Biochemist: What is the target, and where is its site?

Structural biologist: It is a bacterial Imm33 domain-containing protein. The site combines strands, loops and helices, mixing acidic side chains with hydrophobic ones.

Biochemist: The target sequence is: MEKKFALTAKQIVPLVESMGYCFATDRITVDATSVGFMYREEPDDPNDSGWRFFSGDETQEYVDDPENTMIYNVNDIANYDHDIIPLLATPPPCAFERQDDDSFGPIDPDFLGEDDD

The starting binder, a nanobody numbered sequentially along its chain, is: QVQLQESGGGLVQAGGSLRLSCAASERTSKIYRMGWFRQGPGKEREFAAAIRWSGGTTYYADSVKGRFTISRDNDKNTVYLQMNSLKPDDTAVYYCAASSWPLNRLYYNEEQYDYWGQGTQVTVSS

The predicted pose of the binder on its target:
């Protein structure tokens, strides 16, 4: 199925050095919503940056549908939202969410681990 | 499943204060956010306040900013809503809500919360 991406290949310019690939939802690349949540996990693959990007308004049902998520170069997503760039060097594990003032703030990445009460 | 139990509602004069509590019990799901919605007479239910469990970031509706404070007790899975400078327009049933979904951009939308309490009445007399 061919998607109608919000940016064309000609609009993608080099903004970050090669960081490998990442995952992002269609909310960003098709619907052109800014990144609202991003996290970095330990990659299994040397070419995986570990970054996963979301607009932050996705439902669980939306994310569970594999058609709504694709693999991109990290540079591709930086073109969709320049605000992620200062955070990209942060080592895993980490997580950030966009606040009401449009700045990113860190959040505890332990949502990626077990719920230890 | 998560069960939510509110307490602390009641009758108060305008300018007064109340503190609501909501305890979450029997957790088989991780909770990422808890919050309060309210429904005044003849009105749609609306967002009042929320707190992000990880990191403790707080969110408020414009109508309550500066007057209401949401806080949590990590050890008890309990959130509190301190309501100061109460106005008659704050009269409503206040509902505690919780979300087991980690994405947070629409923290103000009811659809982002999958567990709900029964509600507690707050009445502010003039």
């Amino acid at each position: 199925m061919e998607k109608k991406f919000a940016l064309t290949a000609k609009q993608i310019v080099p903004l970050v050095e090669s960081m490998g690939y990442c995952f992002a939802t269609d909310r960003i690349t098709v619907d052109a919503t800014s990144v609202g949540f991003m996290y970095r996990e330990e990659p299994d693959d040397p070419n995986d940056s570990g970054w996963r990007f979301f607009s932050g308004d996705e439902t669980q049902e939306y994310v569970d549908d594999p058609e709504n998520t694709m693999i991109y170069n990290v540079n591709d997503i930086a073109n969709y939202d320049h605000d992620i760039i200062p955070l990209l060097a942060t080592p895993p594990p980490c997580a950030f969410e966009r606040q009401d003032d449009d700045s990113f703030g860190p959040i505890d990445p332990d949502f990626l681990g077990e719920d230890d009460d | 499943q998560v069960q939510l139990q509110e307490s602390g509602g009641g009758l108060v004069q305008a300018g007064g204060s109340l503190r609501l509590s909501c305890a979450a019990s029997e957790r088989t799901s991780k909770i990422y956010r808890m919050g309060w919605f309210r429904q005044g007479p003849g009105k749609e239910r609306e967002f009042a306040a929320a707190i992000r469990w990880s990191g403790g970031t707080t969110y408020y509706a414009d109508s309550v900013k500066g007057r209401f404070t949401i806080s949590r007790d990590n050890d008890k899975n309990t959130v509190y809503l301190q309501m100061n400078s109460l106005k008659p327009d704050d009269t409503a049933v206040y509902y505690c809500a919780a979300s087991s979904w980690p994405l947070n951009r629409l923290y103000y939308n009811e659809e982002q919360y999958d567990y709900w309490g029964q509600g507690t009445q707050v009445t502010v007399s003039s």

Structural biologist: All structures and binding effects here are model predictions, so experiments might show something different.

Biochemist: What about L103V+R105N, in the binder's CDR3? Leu103 rests on target Phe37, Gly56 and Glu58, while Arg105 hydrogen-bonds to target Ser34, Ser55 and Gly56.

Structural biologist: The modelled interface deteriorates, with no reliable pose. Both side chains shorten and may lose their reach, but their effects cannot be separated.

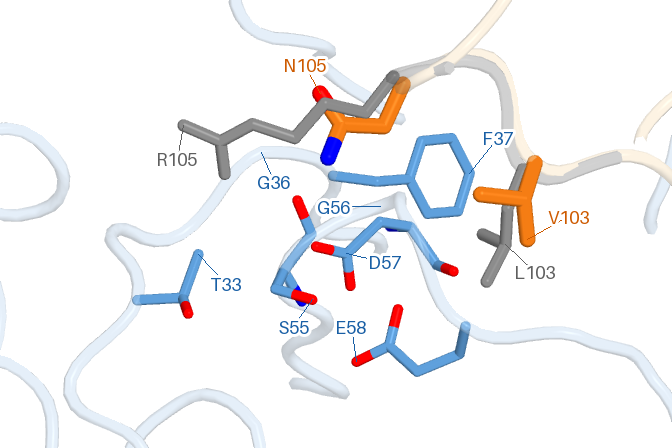
L103V+R105N overlaid on the earlier pose near target Phe37 and Gly56, with old side chains gray, new ones orange and target residues blue. Dashes in these pictures mark polar contacts in a single prediction; some don't hold up in repeat predictions, and the text doesn't count them.

Biochemist: And Y32F, in CDR1? Tyr32 lies against target Phe111.

Structural biologist: The predicted effect is negative, and the binder's placement becomes uncertain. Only a hydroxyl is removed, and the contacts don't explain why that matters.

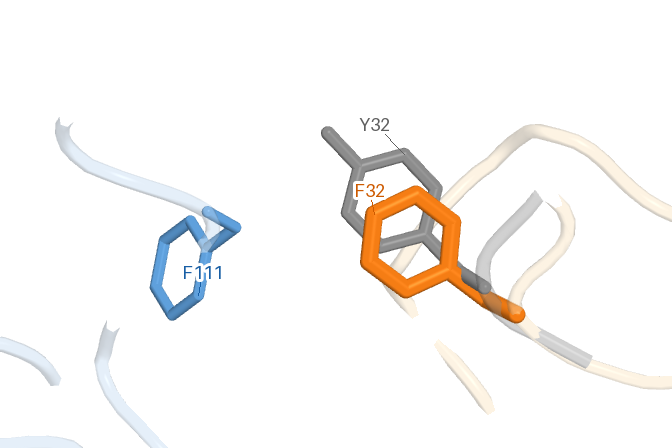
Y32F beside target Phe111.

Biochemist: What of Y32A+W101F? Besides Tyr32, this changes CDR3's Trp101, which touches target Thr59, Gln60 and Val63 and hydrogen-bonds to the Glu58 backbone.

Structural biologist: Predicted affinity rises, making this the best design so far. Ala32 has no lasting contact, and Phe101 keeps the packing without the hydrogen bond. Binder Ser54 and Pro102 gain contacts with target Ile107 and Phe37, though hydrogen bonds to target Ser34 and Asp100 disappear. Smaller side chains may let the loops settle differently, but neither edit can claim the credit.

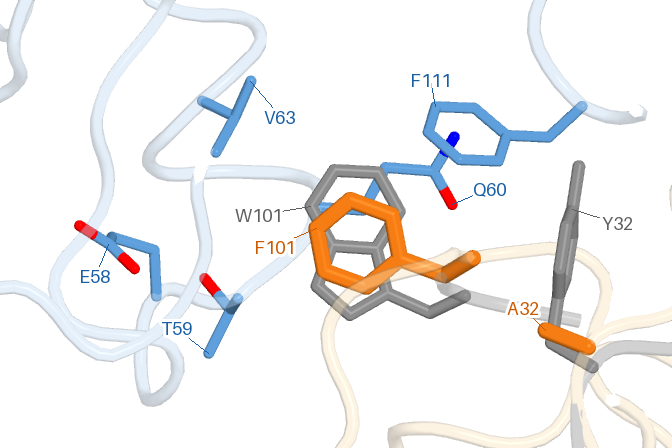
Y32A+W101F with target Thr59, Gln60, Val63 and Phe111.

Biochemist: On that design, what does R105L+L106Y do? Arg105 bonds to the target backbone at Ser55 and Gly56, and both it and Leu106 touch target Asp57.

Structural biologist: It is strongly disfavored by the calculation, which finds no dependable pose. Leucine cannot make side-chain hydrogen bonds, and tyrosine may crowd the target loop.

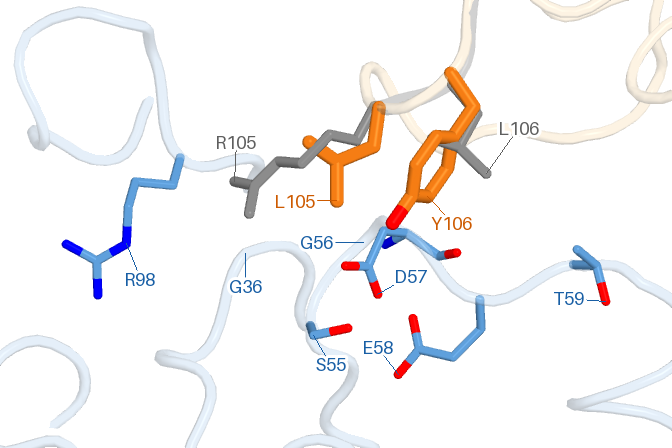
R105L+L106Y overlaid on the earlier pose near target Ser55, Gly56 and Asp57.

Biochemist: And S29V+R105L? Ser29, in CDR1, only grazes target Asp110.

Structural biologist: Predicted affinity falls sharply, with the pose unresolved. The shared R105L edit makes losing arginine the likelier cause, though it never appears alone.

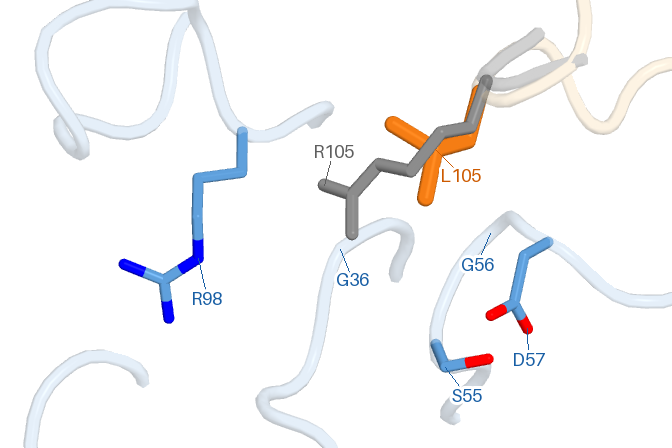
R105L near target Ser55, Gly56 and Asp57.

Biochemist: How about R105Q+D114G? It again changes Arg105, along with CDR3's Asp114, which brushes target Gln60.

Structural biologist: The modelled interface deteriorates badly, leaving no trustworthy placement. Glutamine is polar but lacks arginine's length and charge, which may matter beside an acidic loop. Glycine could also loosen CDR3.

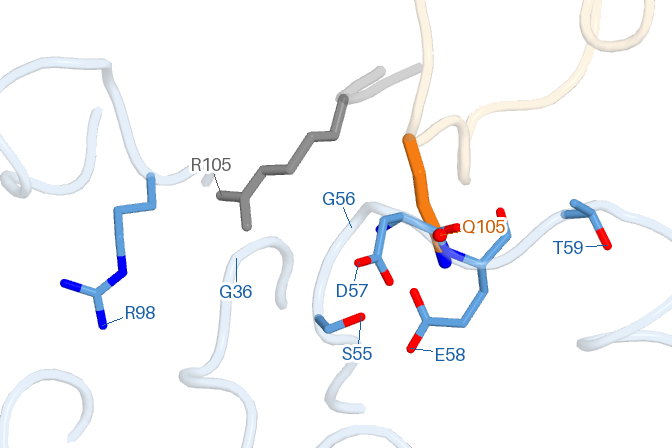
R105Q overlaid on the earlier pose near target Gly56, Asp57 and Glu58.

Biochemist: What happens with S54I+L103I? Ser54, in CDR2, touches target Ile107 and bonds to the Asp108 backbone. Leu103 sits on target Phe37, Phe54, Gly56 and Glu58.

Structural biologist: The predicted effect is strongly negative, and no clear pose emerges. Ile54 has no hydroxyl to offer, while Ile103 branches near the backbone and may fit the aromatic patch poorly.

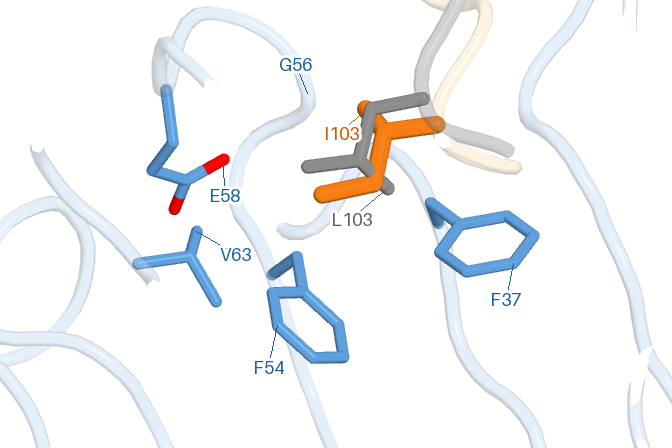
L103I near target Phe37 and Phe54.

Biochemist: And T57Y, in CDR2? Thr57 has no persistent target contact.

Structural biologist: The modelled interface improves, and the edit is carried forward. Tyr57 lies across target Gln99, Gly105, Pro106 and Ile107, hydrogen-bonding to the Pro106 backbone. Binder Tyr59 gains a bond to target Gln99 and Arg105 regains its bonds to target Ser34, although binder Pro102 loses its packing. The ring probably covers surface that threonine cannot reach.

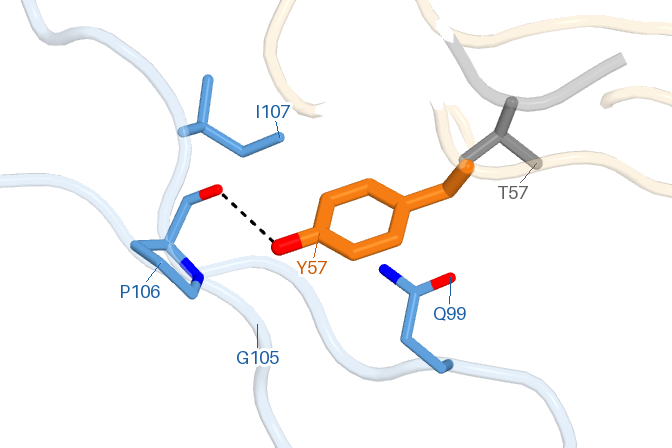
T57Y with target Gln99, Gly105, Pro106 and Ile107.

Biochemist: What about R52S+R105E? Arg52, in CDR2, forms a salt bridge with target Glu97 and touches Ile107. Arg105 holds the target's Gly56 loop, though near the like-charged Arg98.

Structural biologist: Predicted affinity drops steeply, without a credible pose. Serine cannot keep the salt bridge, and Glu105 would bring negative charge toward target Asp57. Either could outweigh any relief of repulsion from Arg98.

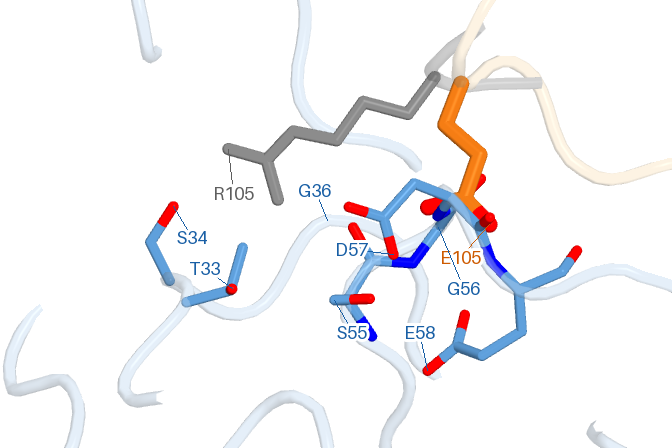
R105E overlaid on the earlier pose near target Ser34, Gly56 and Asp57.

Biochemist: And K30R+L103H? Lys30, in CDR1, touches target Asp110 and bonds to its backbone, while Leu103 still meets target Phe37 and Phe54.

Structural biologist: This variant is disfavored by the calculation. Arg30 switches to a salt bridge with target Asp116. His103 keeps both phenylalanines, reaches target Gln60 and Val63, and bonds to the Glu58 backbone. Binder Arg33 gains a salt bridge to target Glu97, but binder Phe101 loses target Thr59. A polar ring may suit this hydrophobic patch poorly, though the contacts don't settle it.

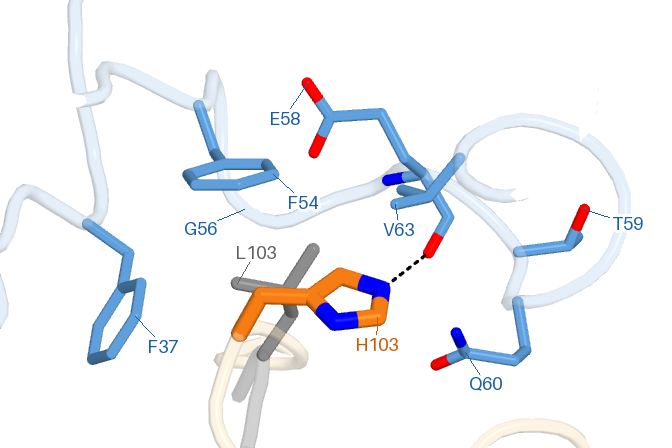
L103H near target Phe37, Phe54, Glu58 and Val63.

Biochemist: What does G55A+L103F do? Gly55, in CDR2, has no stable contact, and Leu103 occupies that same patch.

Structural biologist: Predicted affinity rises, so this becomes the best design so far. Phe103 nestles among target Phe37, Tyr39, Phe54, Val63 and Phe111, while Ala55 just brushes target Pro106 and Ile107. Binder Arg33 pairs with target Glu97 and binder Pro102 returns to target Phe111, though binder Ser54 loses its hydrogen bond. Filling the aromatic cluster is a plausible reason, but alanine's share is unknown.

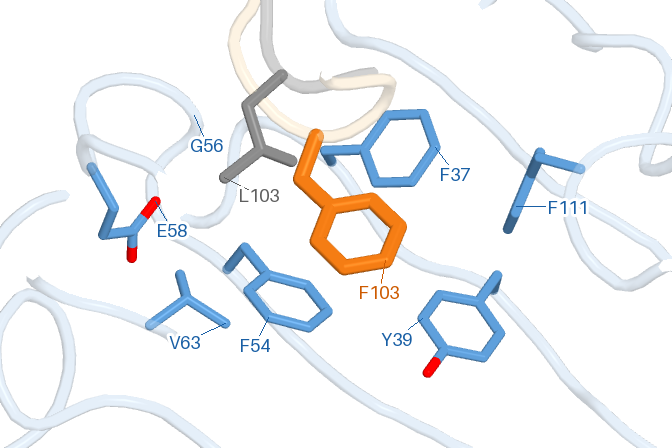
L103F among target Phe37, Tyr39, Phe54, Val63 and Phe111.

Biochemist: Next, Y57R? Tyr57 covers target Gln99 and Gly105 through Ile107.

Structural biologist: The modelled interface deteriorates greatly, and the pose is uncertain. Despite the target's acidity, this spot seems to suit a flat ring better than a flexible, charged chain.

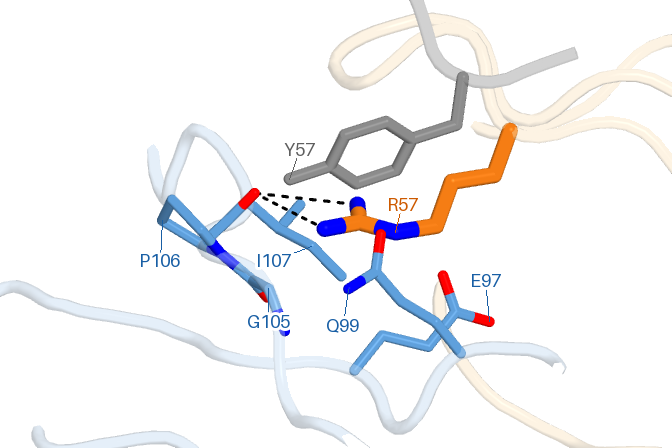
Y57R near target Gln99, Pro106 and Ile107.

Biochemist: And N104V, in CDR3? Asn104 now touches target Asp57 and hydrogen-bonds to the Glu58 backbone.

Structural biologist: The predicted effect is large and negative, with no convincing pose. Valine lacks the amide that probably suits this polar loop, and its branching may strain CDR3.

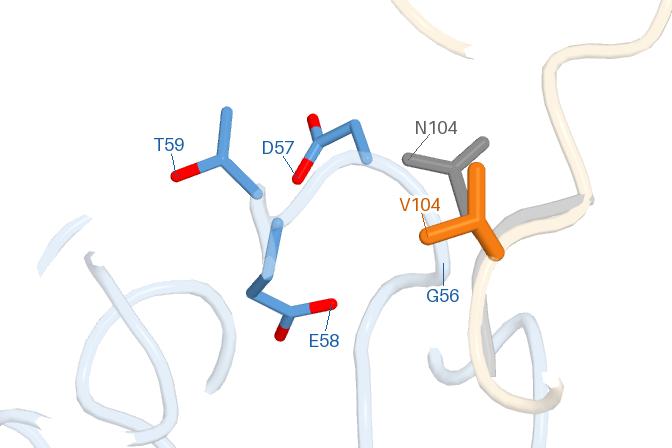
N104V near target Asp57 and Glu58.

Biochemist: How does F101W+N104T fare? Phe101 rests on target Thr59, Gln60 and Val63, with Asn104 at the neighboring loop.

Structural biologist: It is heavily disfavored by the calculation, and cannot be placed reliably. Tryptophan fits in the starting design, so suspicion leans toward threonine, which branches like valine. The larger ring might also crowd binder Phe103.

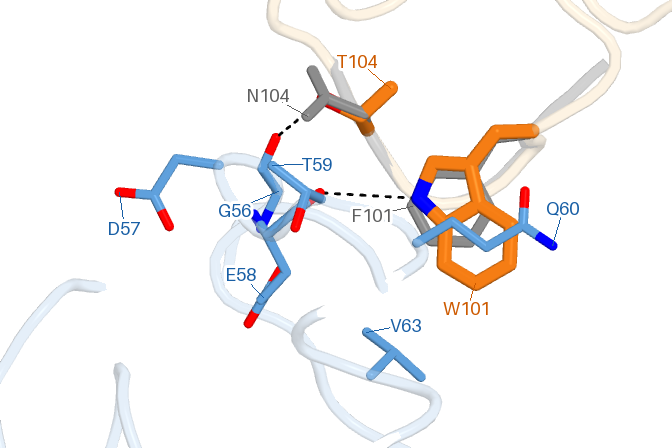
F101W+N104T near target Asp57, Glu58, Gln60 and Val63.

Biochemist: And Y57N+N104T? Tyr57 holds the target's Pro106 strand, and Asn104 its Glu58 backbone.

Structural biologist: Predicted affinity falls a long way, again with no settled pose. Asn57 probably covers too little surface, and Thr104 may not reproduce the amide's geometry. Either could be responsible.

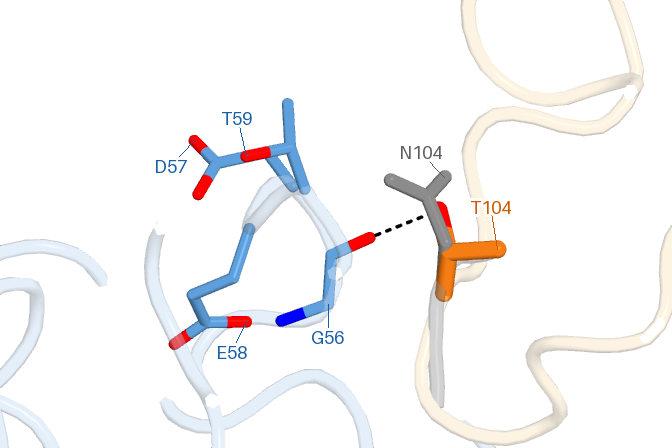
N104T near target Asp57 and Glu58.

Biochemist: Which design is best overall?

Structural biologist: The one carrying Y32A+G55A+T57Y+W101F+L103F. Its modelled interface is confident and improves greatly on the start.

Its sequence is: QVQLQESGGGLVQAGGSLRLSCAASERTSKIARMGWFRQGPGKEREFAAAIRWSAGYTYYADSVKGRFTISRDNDKNTVYLQMNSLKPDDTAVYYCAASSFPFNRLYYNEEQYDYWGQGTQVTVSS

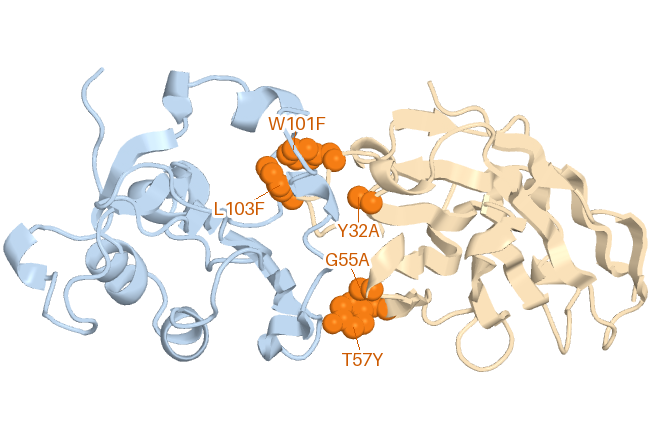
The final complex, with the target pale blue, the binder pale orange and side chains that differ from the start as orange spheres.

Biochemist: So what does this target want from a binder?

Structural biologist: The predictions favor aromatic rings at three binder positions: Tyr57 over target Pro106 and Ile107, Phe101 against target Gln60 and Val63, and Phe103 in the cluster around target Phe37 and Phe111.

Polar contacts surround them. Binder Arg33 and Arg52 pair with target Glu97, and binder Tyr59 and Tyr107 bond to target Gln99 and Asp100. Binder Asn104 holds the target's Glu58 backbone, and Arg105 the backbone at target Gly56 and Arg98.

The predictions argue against arginine at binder position 57 and valine at 104. Less firmly, since those edits come in pairs, they discourage threonine at 104, valine, isoleucine or histidine at 103, and replacing Arg52 or Arg105.